Minibinder mutations against a plant SMP-LTD domain-containing protein

A tryptophan near the start of the target chain is the landmark of this site, with side chains from both binder helices gathered around it. The target is an SMP-LTD domain-containing protein from Pentapetalae, possibly just one domain of it. The 66-residue minibinder lays its two helices across a helical face of the target and pairs a short strand with one of the target's strands.

Target sequence: MNNIHVDWLNKFLEHMWPYLDKAICKTTKNIAKPIIAEQIPKYKIESVEFEALTLGSLPPTFYGMKVYVTDEKELIMEPALKWAGNPNVTVAVKAYGLKATVQVVDLQVFASP

Starting binder: FRFRFPGGSSERQIYMFFFDYLFSFVKDLLDDYLEDDGDDDEEEREEILKALKEARDFTYEYISNL

Predicted starting complex, target first:
């Protein structure tokens, strides 16, 4: 098995990341909007707005992969993935005449099976 | 992550199968994004379609030369 090299996956991902960032964030916002809307009357919230929603400029990277075939002729791929991204999720909440901002930044994600 | 493919495939066919799956996932995600934006930004649509073609072309070239 000679597919230890994951450079082509990383190159593909790096090329597409600016567009994936936008698409993922739009989908996330669309999913979140009805959930947020359900909370507005429940908690007497005046408004909720996304002030920033990006995954950032840094894509995830693959740094390893194990590939093997089972006795049942199934391909098992066990990638090692690292994401030291720079996302910005900023939400402004206005309630009780007050404004609060909730922000998530500098997310670190490591995944290895 | 586990992926199923037909047994007896060549190494190049395995890479092609995996890439075809990955590319299809990415293309579907971007197609949905473009449909949601409608016709608001024709330049963005052209840029995304160009990027998809470029990424597919250089990845197929890499795998074909293994």
């Amino acid at each position: 098995m000679n597919n230890i090299h994951v450079d082509w996956l990383n190159k593909f991902l790096e090329h597409m990341w600016p567009y994936l960032d936008k698409a993922i964030c739009k989908t996330t916002k669309n999913i979140a909007k009805p959930i947020i809307a359900e909370q507005i009357p429940k908690y007497k919230i005046e408004s909720v707005e996304f002030e920033a929603l990006t995954l950032g400029s840094l894509p995830p990277t693959f740094y390893g992969m194990k590939v093997y075939v089972t006795d049942e002729k199934e391909l098992i791929m066990e990638p090692a993935l690292k994401w030291a991204g720079n996302p910005n999720v900023t939400v402004a909440v206005k309630a009780y005449g007050l404004k609060a901002t909730v922000q998530v930044v500098d997310l670190q994600v490591f995944a290895s099976p | 992550f586990r992926f199923r493919f037909p047994g007896g495939s060549s190494e190049r066919q395995i890479y092609m199968f995996f890439f075809d799956y990955l590319f299809s996932f990415v293309k579907d995600l971007l197609d949905d994004y473009l449909e949601d934006d409608g016709d608001d930004d024709e330049e963005e649509r052209e840029e995304i379609l160009k990027a998809l073609k470029e990424a597919r072309d250089f990845t197929y070239e890499y795998i074909s030369n293994l």

Every complex here is a computed model, and every outcome is a prediction, not a measurement. Each round applies several mutations together to the parent, meaning the best design so far, so explanations involving any single mutation are inferences.

1. F1I, L22M, L30V and D36W leave predicted binding about unchanged. In the binder's first helix, M22 keeps the leucine's contact with target F12 and extends to target L9 and F62. Against that, the shorter V30 lets go of target Y19, I1 only grazes target P79, and W36 trades target K26 for N30. These changes may cancel, and the starting design remains the parent.

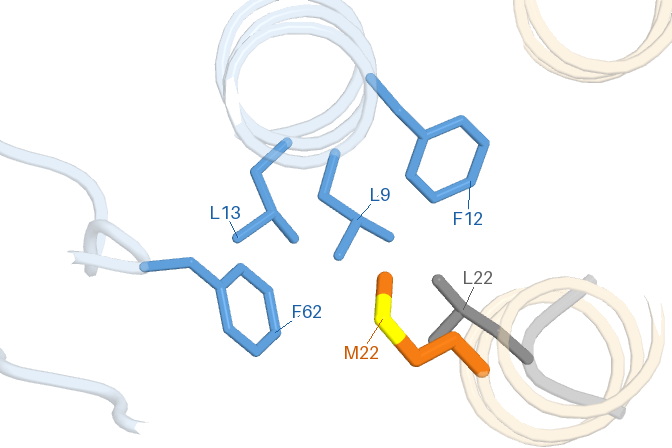
L22M beside target L9, F12, L13 and F62, with the old side chain gray, the new one orange and target residues blue. Only one of the repeated predictions is pictured each time, with dashes for its possible hydrogen bonds; a bond that most other predictions lack is treated as absent in the text.

2. F1A, F23E, L30A and E44R bring a large predicted loss. Binder E44 forms a salt bridge with target K22 in the parent, and arginine turns that pair into neighboring positive charges. E23 puts an acid where a ring covered target F12, and the alanines give up most of the contact with target P79 and Y19. Similar losses at positions 1 and 30 are tolerated in round 1, so the charges are the likelier culprits.

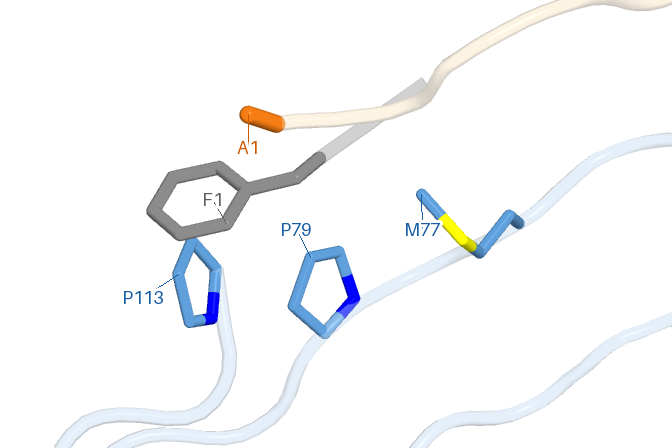
F1A with target M77, P79 and P113.

3. F1P, Y15F, L22F and Y62E are predicted to be tolerated, without displacing the parent. Like methionine, binder F22 reaches target L9, F12 and F62, suggesting room for a larger hydrophobic group. Binder F15 settles against target H5, W8 and M65, and E62 stays on target W8 while pairing with K11. Possibly offsetting this, hydrogen bonds to target H15 disappear and P1 only skims target P79.

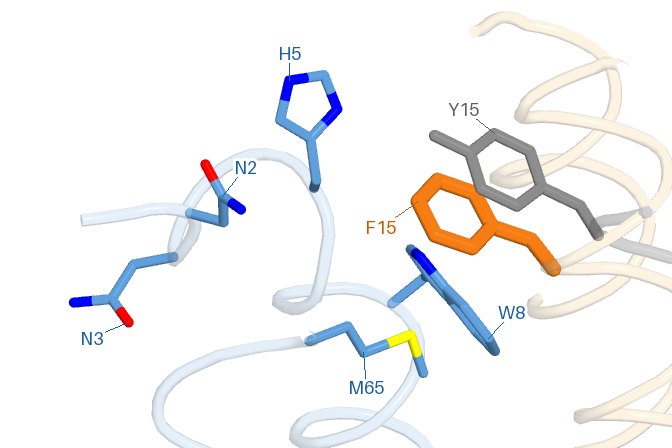
Y15F among target N2, N3, H5, W8 and M65.

4. With F3V, R4Y, V26M and D36E, the design scores about level with the parent, which stays. Binder V3 loses target M77 but keeps the strand's hydrogen bond to target L75, which uses only backbone atoms. Y4 gives up the salt bridge to target E74, and binder R2 takes it over, plausibly cushioning the change. M26 keeps the valine's hydrophobic partners, and E36 hydrogen bonds to target N30.

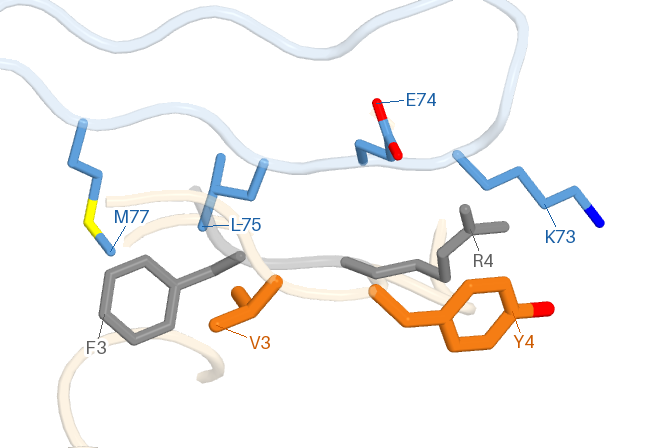
F3V and R4Y alongside target K73, E74, L75 and M77.

5. I14F, D36W, D37I and A51M are expected neither to help nor to hurt, and are not kept. The ring of binder F14 spreads beyond target L75 to I4, V67 and M77, while W36 lies against target K26 and T27. However, I37 cannot form the salt bridge to target K26, and M51 loses target H15 and M16. Added hydrophobic contact seems to be traded for polar contact.

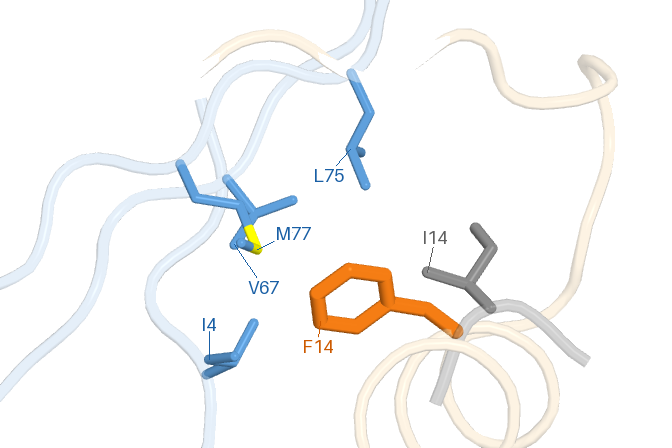
I14F with target I4, V67, L75 and M77.

6. F1D, R2H, F23Q and F58M make little predicted difference, so the parent stands. Binder H2 touches target I76 and E78, while D1 makes only faint contact. Q23 and M58 surrender most of the aromatic packing around target F12, at surprisingly little net cost. A neutral amide being accepted at position 23 fits the suspicion that charge is the problem in round 2.

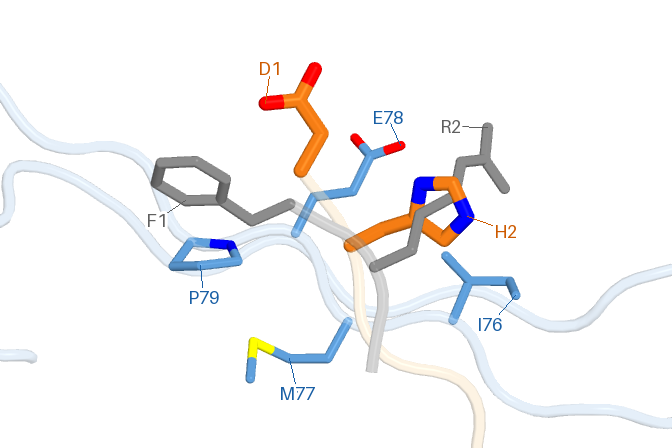
R2H and F1D near target I76, M77, E78 and P79.

7. D37N, E54P, A55I and F58E reduce predicted binding. Binder E58 largely leaves target K11, F12 and H15, and N37 holds target K26 by a hydrogen bond in place of a salt bridge. Since comparable losses are tolerated earlier, the shape of the second helix may matter more. P54 lacks the backbone NH that a helix uses, and I55 fits a branched side chain against the same target F12, H15 and M16 that alanine already reaches.

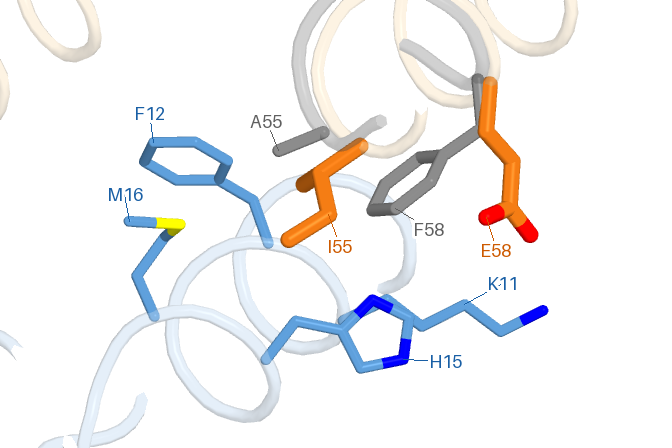
A55I and F58E facing target K11, F12, H15 and M16.

8. F18Y, L22K, L30H and E54Q are predicted to be severely damaging. The binder cannot be placed reliably, so only the parent's contacts offer clues. There, binder F18 sits among target W8, L9 and M77, L22 rests on target F12, and L30 meets target Y19. Burying a hydroxyl and a charge in this oily region is probably costly, particularly at position 22, where the tolerated replacements are both hydrophobic.

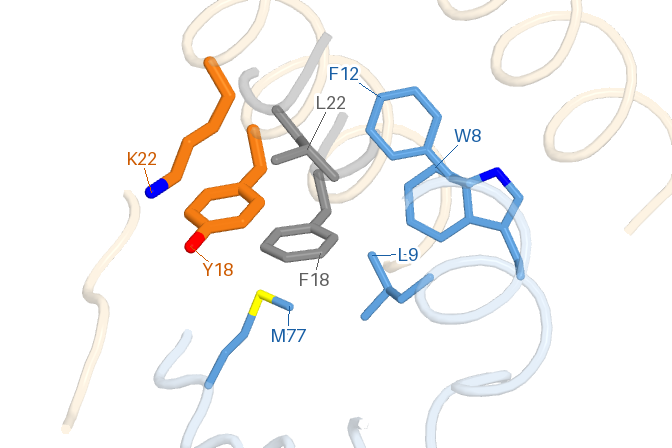
F18Y and L22K with target W8, L9, F12 and M77.

9. The combination of L30I, Y33F, D37E and A51L scores below the parent. Binder I30 and F33 keep their partners, and D36 picks up the salt bridge to target K26 that E37 drops. L51 retains target Y19 but loses H15 and M16, and binder E47 comes off Y19 entirely. Leucine may crowd this spot, although the tolerated methionine in round 5 argues against size alone.

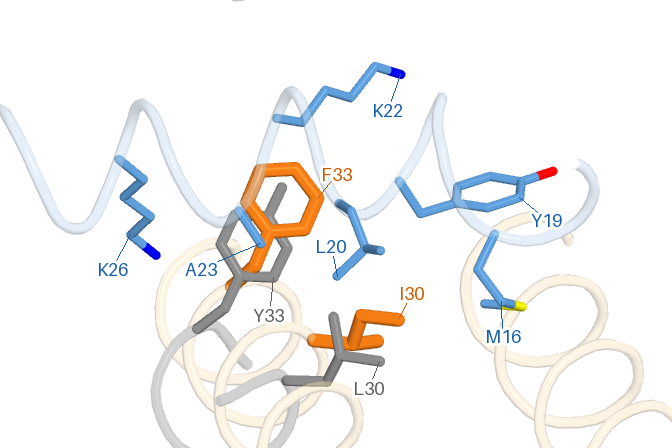
Y33F and L30I along target M16, Y19, L20, K22, A23 and K26.

10. E11F, F19Q, E47M and E54Q are expected to hurt. The parent's F19 spans target W8 and F12, whereas glutamine reaches only W8, and neighboring binder F18 slips off target L9. M47 still leans on target Y19 but loses the hydrogen bond. Since Q54 keeps its bond to target H15 and F11 hardly engages, the thinner aromatic cluster is a reasonable suspect.

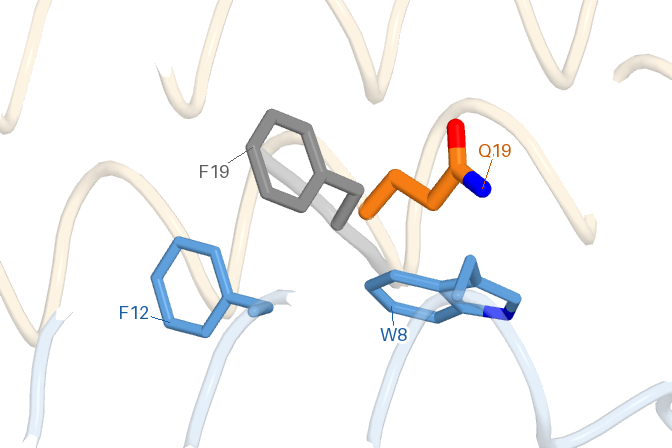
F19Q beside target W8 and F12.

11. F1K, F3Y, E11N and F19V give a predicted loss. Binder V19, like the glutamine, holds target W8 but misses F12. The strand also loosens: K1 and Y3 have no lasting target contact, and binder R4 loses its salt bridge to target E74. Either defect could contribute, and a new hydrogen bond from N11 to target N2 does not make up for them.

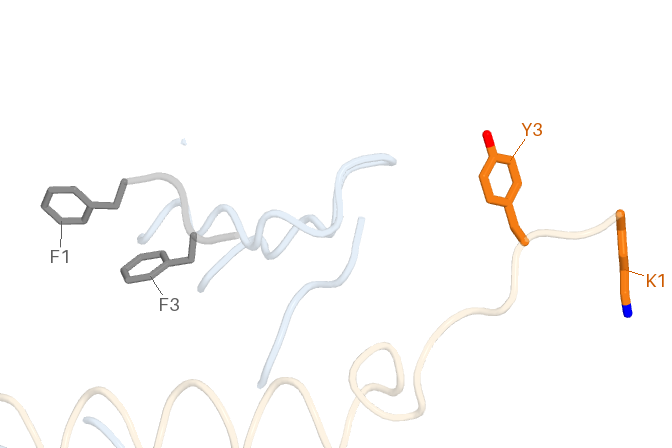
F3Y and F1K, with the old binder overlaid on the new pose and no target residue near enough to draw.

12. L30N, Y33E, E47F and A51S sharply reduce predicted binding. No trustworthy arrangement of the complex emerges, so the new contacts are unknown. In the parent, binder L30, E47 and A51 surround target Y19, while Y33 lies across target K22, A23 and K26. Changing them together probably strips hydrophobic cover from this end of the site, and phenylalanine cannot supply the hydrogen bond to Y19.

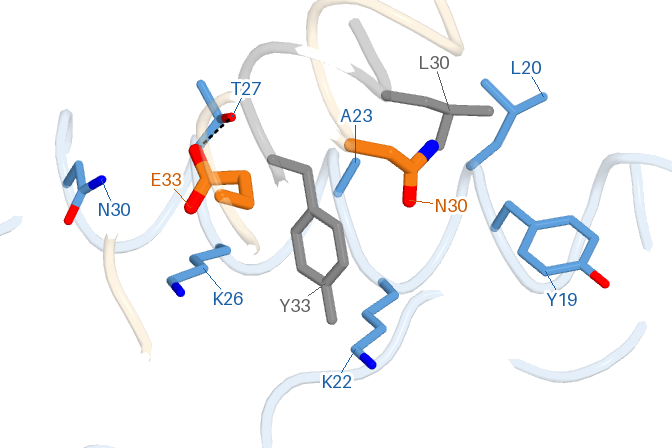
Y33E and L30N with target Y19, L20, K22, A23, K26, T27 and N30.

13. F1R, I14M, A51L and F58A are predicted to be damaging. Binder M14 adds target V67 and M77, R1 meets target P113, and L51 keeps target M16 and Y19. But A58 is too short to reach the target, and binder positions 51, 54 and 55 also lose their hold on target H15. The bulkier leucine may be propping the second helix away from the surface.

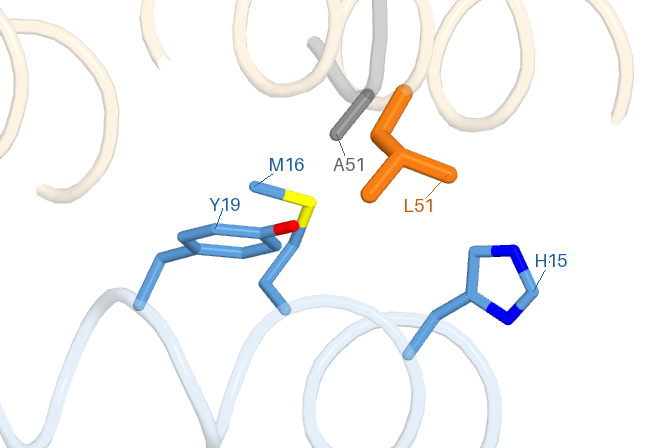
A51L against target H15, M16 and Y19.

14. I48Y, A55Y, T59F and Y62M put the design below the parent. Each new side chain finds partners, with binder Y55 touching target W8, K11 and F12 and hydrogen bonding to H15. Elsewhere, though, binder F19, V26 and A51 separate from target F12, L20 and Y19, respectively. Bulk on the second helix appears to make local contacts at the expense of the overall fit.

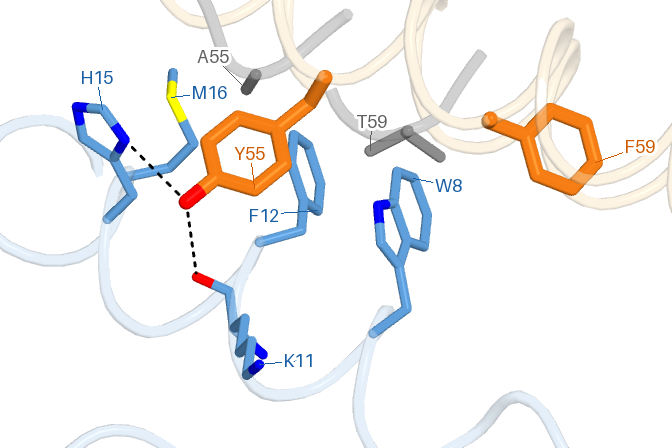
A55Y and T59F over target W8, K11, F12, H15 and M16.

15. F1S, E11K, L29F and A55G improve predicted binding, and this design becomes the parent. Where binder L29 touches only target A23, F29 covers the hydrophobic patch of L20, A23 and I24. G55 merely brushes target F12 and H15, S1 makes faint contact, and binder K11 has no stable partner. Wider coverage at 29 or relief of crowding at 55 could explain the gain, which comes despite some lost contacts, including binder V26 with target F12 and Y33 with target K22.

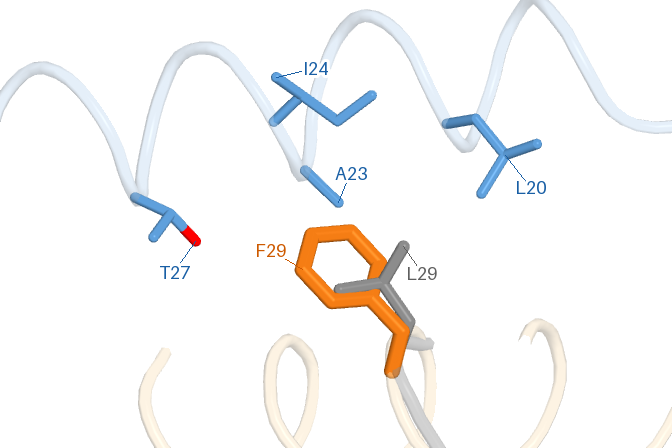
L29F beside target L20, A23, I24 and T27.

16. R2H, G7A, F29I and E54D yield a predicted gain over the new parent and are carried forward. Binder A7 keeps the backbone hydrogen bond to target K73 and adds packing against it. H2 stays on target I76 and E78 without the arginine's polar bonds, and D54 draws back from target H15. I29 retains only target L20, but binder V26 and Y33 recover their lost contacts and L22 reaches target L13. The first helix may simply sit better, and a ring at 29 is evidently not required.

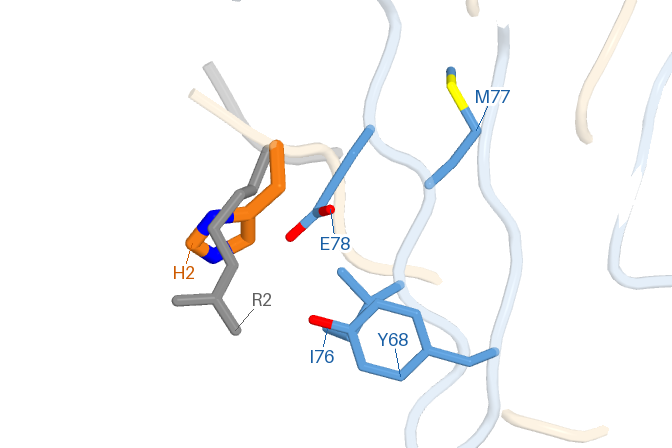
R2H with target Y68, I76, M77 and E78.

The best design is the one from round 16, which scores far above the start in predicted binding and has a confidently modeled interface. It carries F1S, R2H, G7A, E11K, L29I, E54D and A55G.

Final binder: SHFRFPAGSSKRQIYMFFFDYLFSFVKDILDDYLEDDGDDDEEEREEILKALKDGRDFTYEYISNL

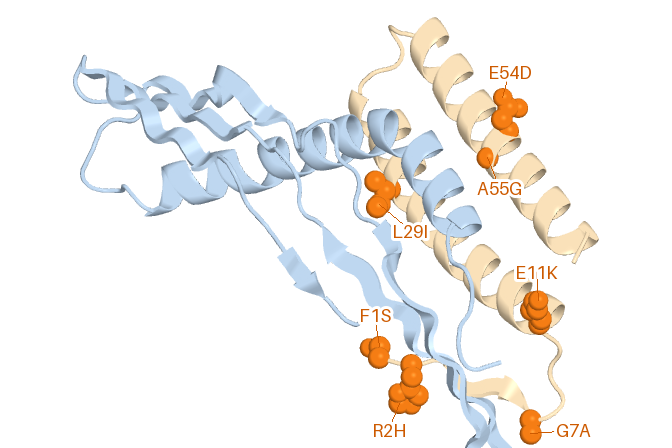
The final complex, with the target pale blue, the binder pale orange and side chains that differ from the start as orange spheres.

For this target, the predictions favor a hydrophobic center over target W8, L9 and F12, supplied by phenylalanines at binder positions 18 and 19 and a nonpolar residue at 22, where leucine, methionine and phenylalanine all fit. Binder V26, I29, L30 and Y33 extend that surface toward target Y19, L20 and A23. At the rim, acids at binder 37 and 44 complement target K26 and K22, and binder E47 hydrogen bonds to target Y19. At the other end, binder residues 3 to 7 pair through their backbone with target K73 to M77, while position 1 accepts many side chains.

On the second helix, the predictions lean toward small residues facing target H15 and M16: alanine at binder 51, although methionine is tolerated, and glycine or alanine at 55. They disfavor charges in the hydrophobic center, a positive residue opposite target K22, smaller replacements for binder F19, polar replacements at binder 30 and 33 together, and proline or a crowd of large rings in the second helix. Because every round changes several residues, these are patterns across designs, and no single mutation's effect is isolated.